Designing a nanobody against a PapB/FocB family regulator

The target was the PapB/FocB family fimbrial expression transcriptional regulator from Shewanella sp. Actino-trap-3.

Target sequence: MNYLIQGGEPAERLQLLLQLTRIDSVEVIEALRSHYIYGLSKGNAAAVNCIEKSNLTRAIQRINEVAEVIEKVKALDWNKFGYKFEPREVA

Starting nanobody, numbered sequentially along the chain: QVQLVESGGGLVQAGGSLRLSCAASGISLSVFDLAWYRQDPGKQRALVARILVLGGTTYDDSVKGRFTISRDNAKNTVHLQMNSLKPEDTAVYYCNAEKSLVGYEYWGQGTQVTVSS

Backbone model:
Amino acid sequence: MNYLIQGGEPAERLQLLLQLTRIDSVEVIEALRSHYIYGLSKGNAAAVNCIEKSNLTRAIQRINEVAEVIEKVKALDWNKFGYKFEPREVA
Amino acid sequence: QVQLVESGGGLVQAGGSLRLSCAASGISLSVFDLAWYRQDPGKQRALVARILVLGGTTYDDSVKGRFTISRDNAKNTVHLQMNSLKPEDTAVYYCNAEKSLVGYEYWGQGTQVTVSS
């Protein structure tokens, strides 16, 4: 199941999801941005950023695994509260 | 291959200002929470300032109002503007990039800040 939309992701959502992964390569992150923010195909996003398509496919799989867990938690919160959750400031 | 390189430290007179910079290579800082820590001899590193991925900041109470952390994701840098410096601010300052929820971080090698009376 895809939890991110090609060409339709806000940059902030991608940044937060990446924070929950060990992905830190400039080229892989730019390929993910090319695909999810700017809408290039996986093949073109990988080529433009000089990485193998298999590396981008693995990164896409990893970020979707993180996003899946997040969406399941959000679904439980909506079922329980029926409203937007706002995190508290940590001292 | 991954490096965080601090610069901008040195000797400064009390009341003066310094601007610390940290530049990264091999990684993109845009996906990390970024921080400056200080270390006194014989002590553990202590948080001075942190800036989150989306820009929220926190400061140690001793530096609030005097220090400002900022990030520049386009230049792959994080900065600490240090104003109204005091001799007590003398320490080695370290740049840190962290993804705390996955236990993943990088450190710079540190830059000395010395504040004379």

All structures and binding effects described here were computed, not measured.

Trial 1. With S28→T in CDR1, the binder was predicted to bind more loosely. Threonine kept serine's backbone hydrogen bond to target D24 and its packing on target V26, and also reached target I29. The contacts did not explain the setback, and the replacement was dropped.

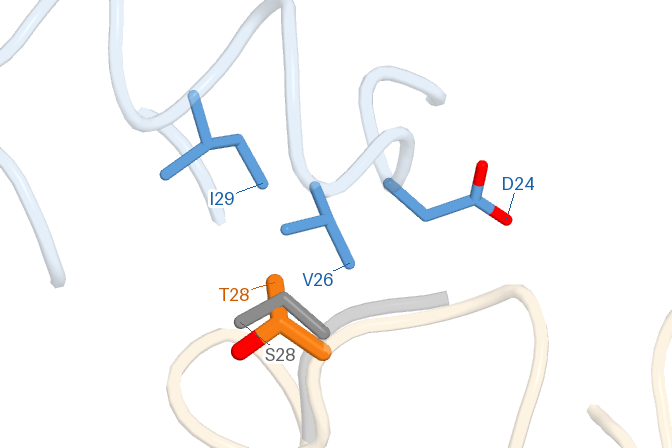
S28→T beside target D24, V26 and I29, with the old side chain gray, the new one orange and target residues blue. Throughout, dashed lines are the polar contacts of just the one model drawn; the text follows the consensus of the predictions, so the two can differ.

Trial 2. G26→R in CDR1 was expected to improve recognition of the target. Glycine had only grazed target D24 and S25, whereas arginine formed a backbone-to-backbone hydrogen bond with target V26, and binder Y106 now packed on target D24. The benefit may have come from a steadier backbone rather than the charge. This became the working design.

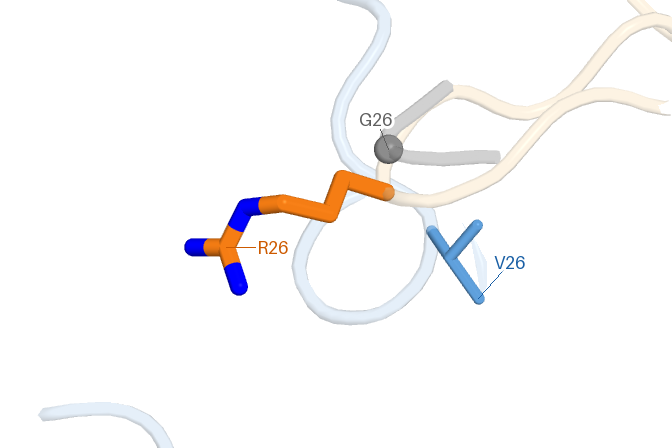
G26→R with target V26.

Trial 3. Taken on its own, L101→R in CDR3 appeared to disfavor predicted binding. Both side chains packed on target L20, but binder Y106 lost its packing on target D24. A leucine surface probably suited a nonpolar partner better than a charged one, and L101 stayed.

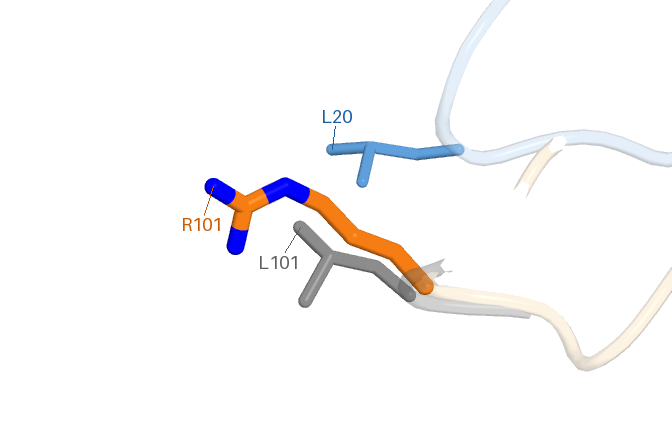
L101→R against target L20.

Trial 4. The S28→Y variant was predicted to leave the binder less able to bind. Tyrosine preserved serine's contacts, added packing on target I29 and E30, and hydrogen-bonded to E30. These additions did not account for the result, and serine was retained.

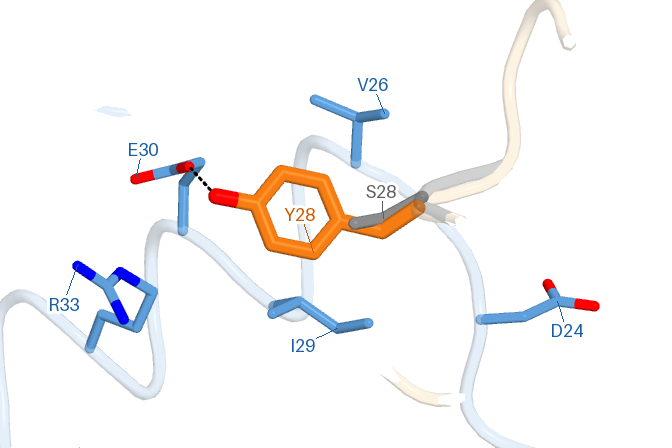
S28→Y among target D24, V26, I29, E30 and R33.

Trial 5. Per the model, S30→D/F32→I in CDR1 probably impaired recognition severely. Aspartate kept the backbone hydrogen bond to target Q15 and added a salt bridge to target R33. Isoleucine made no lasting contact where phenylalanine had packed on target D24, and binder Y106 lost its packing there too. Lost aromatic cover was a plausible cause, but the two replacements could not be judged separately. Neither was kept.

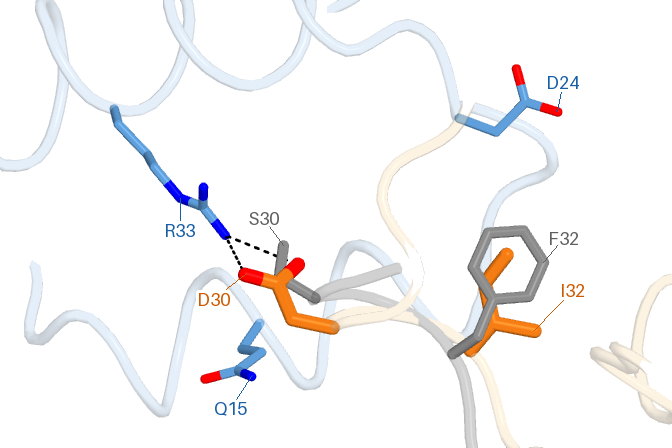
S30→D/F32→I with target Q15, D24 and R33.

Trial 6. Once S28→H was adopted, the binder was predicted to bind more tightly. Histidine retained serine's contacts, packed on target I29 and E30, and hydrogen-bonded to E30, although binder Y106 stopped packing on target D24. Tyrosine had reached the same residues, so the smaller ring may simply have fitted better. H28 joined the working design.

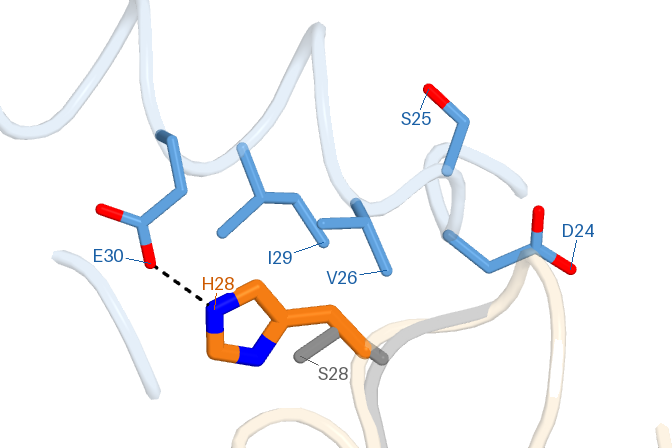
S28→H near target D24, S25, V26, I29 and E30.

Trial 7. Recognition was expected to deteriorate sharply with H28→V. Valine still touched target D24, V26 and I29 but lost all contact with target E30, and binder V53 stopped packing on target Q15. Like threonine, valine is short and branches next to the backbone, a shape that seemed ill suited here. H28 remained.

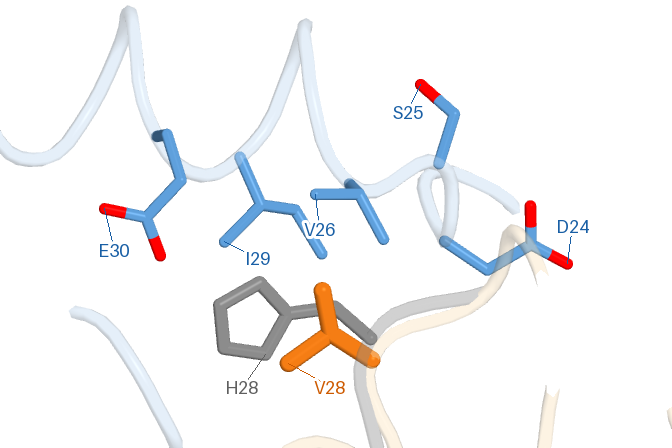
H28→V near target D24, S25, V26, I29 and E30.

Trial 8. By itself, L54→F in CDR2 appeared unfavorable for predicted binding. Leucine had packed on target E12 and L16, while phenylalanine lay against target Q15 and L16. Binder V31, V102 and Y104 gained contacts, but binder D33 lost its hydrogen bond to target Q19. The larger ring may have shifted the binder along the helix, and it was not kept.

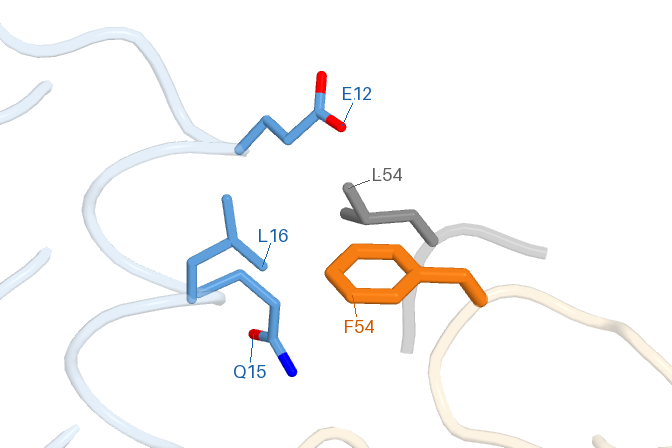
L54→F with target E12, Q15 and L16.

Trial 9. The D33→E variant in CDR1 was predicted to leave the binder about as able to bind as before. Aspartate had hydrogen-bonded to target Q19, which the longer glutamate only brushed, and binder Y104 lost its packing on target D24. The hydrogen bond therefore seemed dispensable, but with nothing gained, D33 stayed.

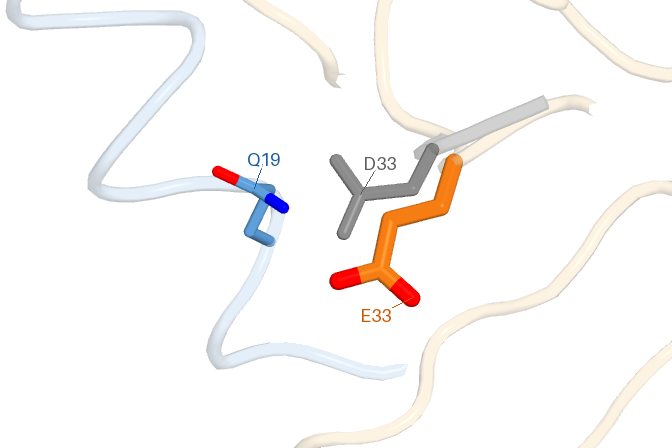
D33→E beside target Q19.

Trial 10. In the model, S30→A probably impaired recognition. Both residues made the same backbone hydrogen bond to target Q15, so the contacts offered no explanation. The serine hydroxyl may have supported the shape of CDR1, and S30 was retained.

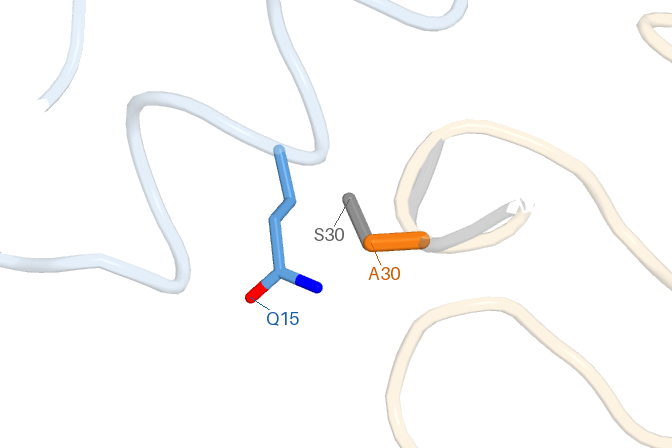
S30→A beside target Q15.

Trial 11. With H28→R, the binder was predicted to bind more loosely. Arginine kept the contacts with target D24, V26 and I29, but traded histidine's packing and hydrogen bond at target E30 for a salt bridge. A compact ring apparently served better than a long, flexible charged chain, so H28 stayed.

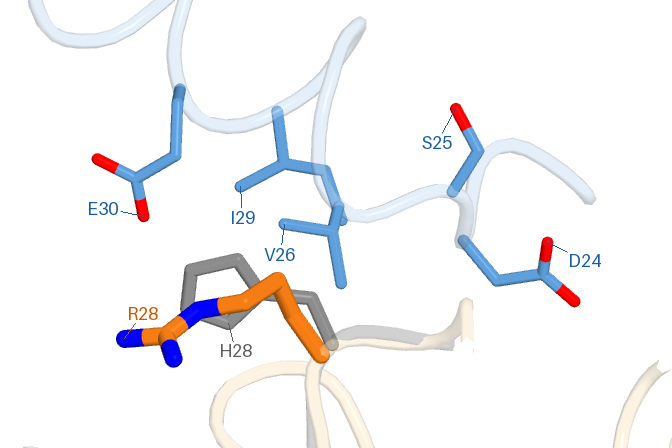
H28→R near target D24, S25, V26, I29 and E30.

Trial 12. V53→S/V102→E, in CDR2 and CDR3, was expected to make recognition deteriorate greatly. Serine exchanged valine's packing on target Q15 and Q19 for hydrogen bonds. Glutamate left target L20 to pack on target T21 and R22, with a backbone hydrogen bond to R22. Binder V31 and L54 gained packing, while binder K99 and Y104 lost some. Polar contacts seemingly failed to repay the lost nonpolar ones, though neither replacement was isolated. Both were dropped.

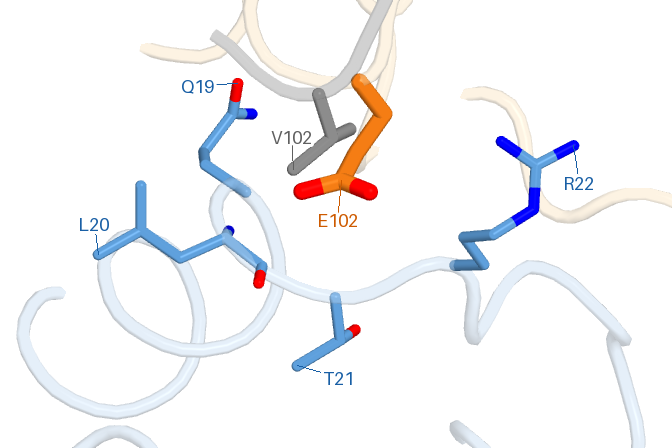
V102→E with target Q19, L20, T21 and R22.

Trial 13. Taken together, G56→D/Y104→R appeared to favor predicted binding. Position 56 in CDR2 had no stable target contact before or after. In CDR3, tyrosine had packed on target R22 and D24 and hydrogen-bonded to D24. Arginine formed a salt bridge with D24 and still packed on R22 despite their like charges. Binder K99 also gained a salt bridge to target D24, and binder V102 added packing on target T21 and R22. Charge pairing was a plausible explanation, but credit belonged to the pair, and both entered the working design.

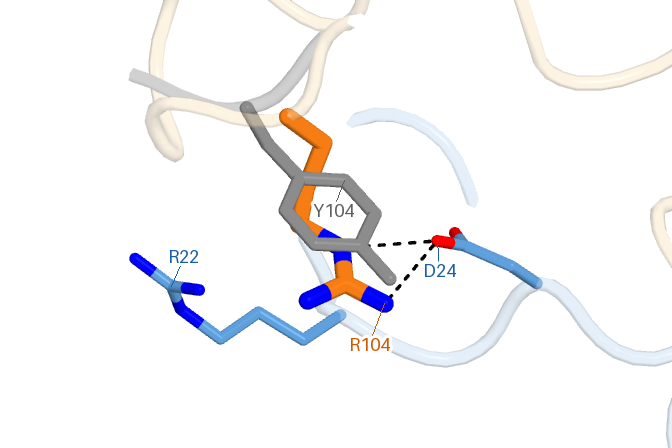
Y104→R with target R22 and D24.

Trial 14. The L54→Y variant was predicted to leave the binder far less able to bind. Tyrosine packed on target E12 and L16 as leucine had, and added a hydrogen bond to the E12 backbone. As with phenylalanine, a rigid ring may have sat poorly against this helix. L54 remained.

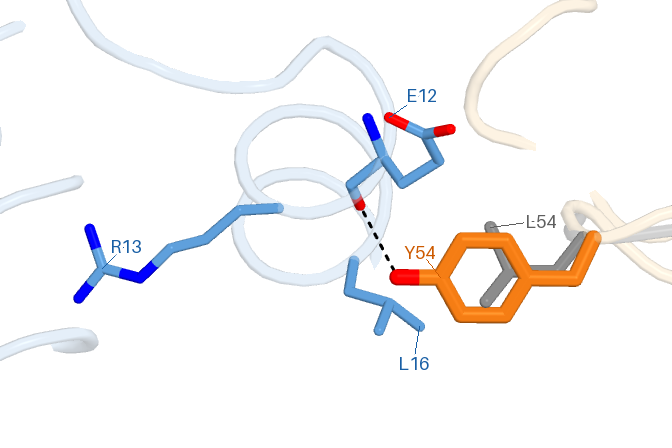
L54→Y with target E12, R13 and L16.

Trial 15. Per the model, K99→W in CDR3 probably impaired recognition severely. Lysine had hydrogen-bonded to the backbone of target L18, T21 and I23, packed on target Q19 and formed a salt bridge with target D24. With tryptophan, no reliable binding arrangement emerged, so its contacts were unknown. A bulky, uncharged ring presumably could not stand in for lysine's charged tip, and K99 was kept.

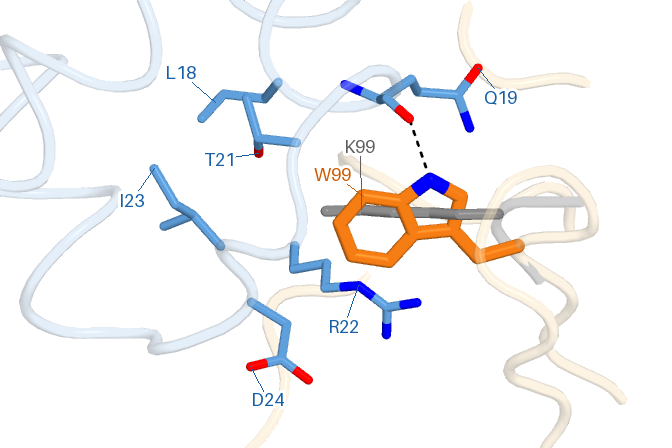
K99→W with target L18, Q19, T21, R22, I23 and D24.

Trial 16. With K99→Y, the binder was predicted to bind much more loosely. Tyrosine packed on target L18, Q19, T21 and D24, but of lysine's polar contacts it kept only the hydrogen bond to the target I23 backbone. Binder V31 gained a backbone hydrogen bond to target Q19, while binder V102 lost its packing on target T21 and R22. The site seemed to want a slender, positive hydrogen-bond donor, and K99 stayed.

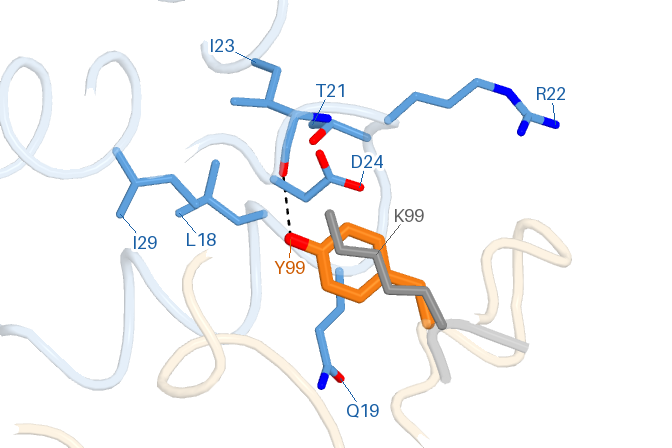
K99→Y with target L18, Q19, T21, R22, I23, D24 and I29.

Trial 17. Recognition was expected to deteriorate greatly with E98→P/Y106→H in CDR3. Proline lost glutamate's faint contact with target Q19, and histidine only skimmed target D24, to which tyrosine had hydrogen-bonded. Binder K99 lost its salt bridge, and binder L101 and R104 lost their packing on target L20 and R22, respectively. Proline may have distorted the loop, or histidine may have been too short. Neither was carried forward.

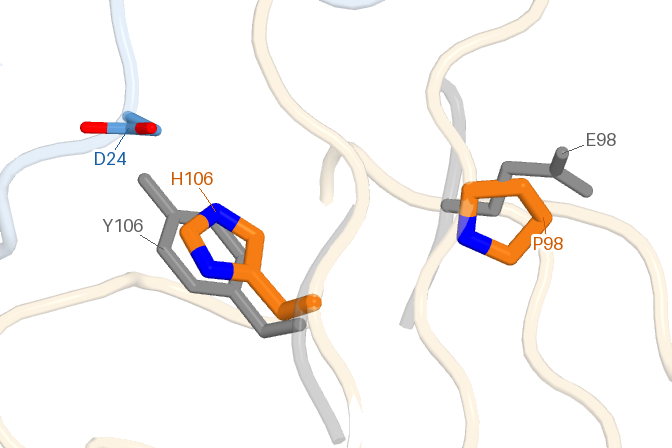
E98→P/Y106→H with target D24.

Trial 18. On its own, V31→N in CDR1 appeared to disfavor predicted binding strongly. Valine had packed on target L18 and I29, whereas asparagine touched only L18. A polar amide was probably a poor match for this hydrophobic patch, and V31 was retained.

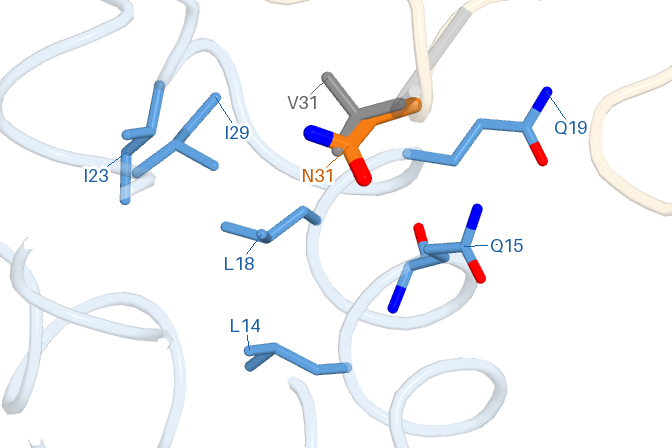
V31→N among target L14, Q15, L18, Q19, I23 and I29.

Trial 19. The L54→R variant was predicted to leave the binder less able to bind. Arginine still packed on target L16 but replaced leucine's packing on target E12 with a salt bridge. Considered alongside the aromatic variants, this suggested a preference for a modest aliphatic side chain, and L54 stayed.

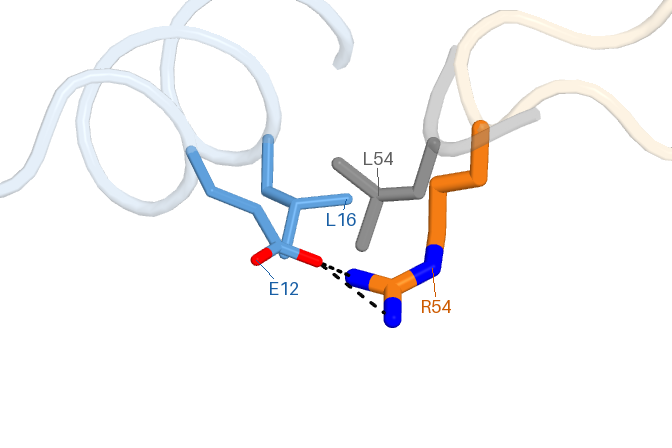
L54→R with target E12 and L16.

The best design overall carried G26→R/S28→H/G56→D/Y104→R. It was predicted to bind far better than the starting nanobody, and its interface was modelled with confidence.

Final sequence: QVQLVESGGGLVQAGGSLRLSCAASRIHLSVFDLAWYRQDPGKQRALVARILVLGDTTYDDSVKGRFTISRDNAKNTVHLQMNSLKPEDTAVYYCNAEKSLVGREYWGQGTQVTVSS

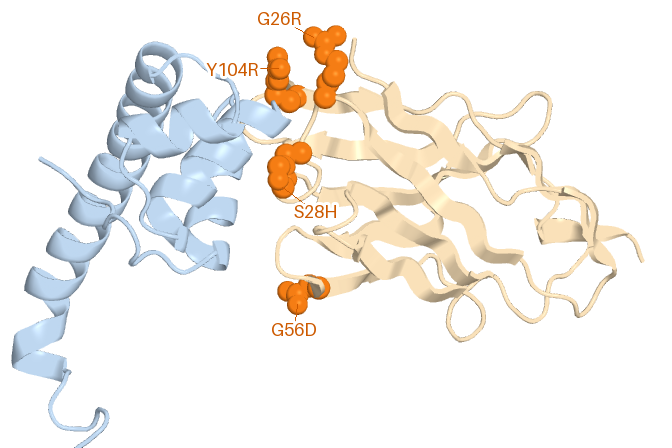
The whole final complex, with the target pale blue, the binder pale orange and side chains that differ from the start as orange spheres.

The predictions favored a binder that gripped the target's T21–S25 loop and the helices on either side. Binder K99 supplied a slender positive side chain for the backbone of target L18, T21 and I23. Around target D24, the favored arrangement had positive charge at binder 99 and 104, a tyrosine hydroxyl at 106, and packing from binder I27 and F32. Binder R26 provided a backbone hydrogen bond, H28 a compact polar ring reaching target E30, and S30 a small hydroxyl side chain preferred to alanine.

Elsewhere the predictions favored aliphatic side chains: binder V31 on target L18 and I29, binder L54 on target E12 and L16, and binder L101 on target L20. Binder V53 and V102 appeared to belong here too, though they were only tested together. The choices to avoid were aromatic rings at binder 54 and 99, short branched residues at 28, and polar or charged residues on the hydrophobic contacts. An added salt bridge or hydrogen bond was not, by itself, enough to improve predicted binding.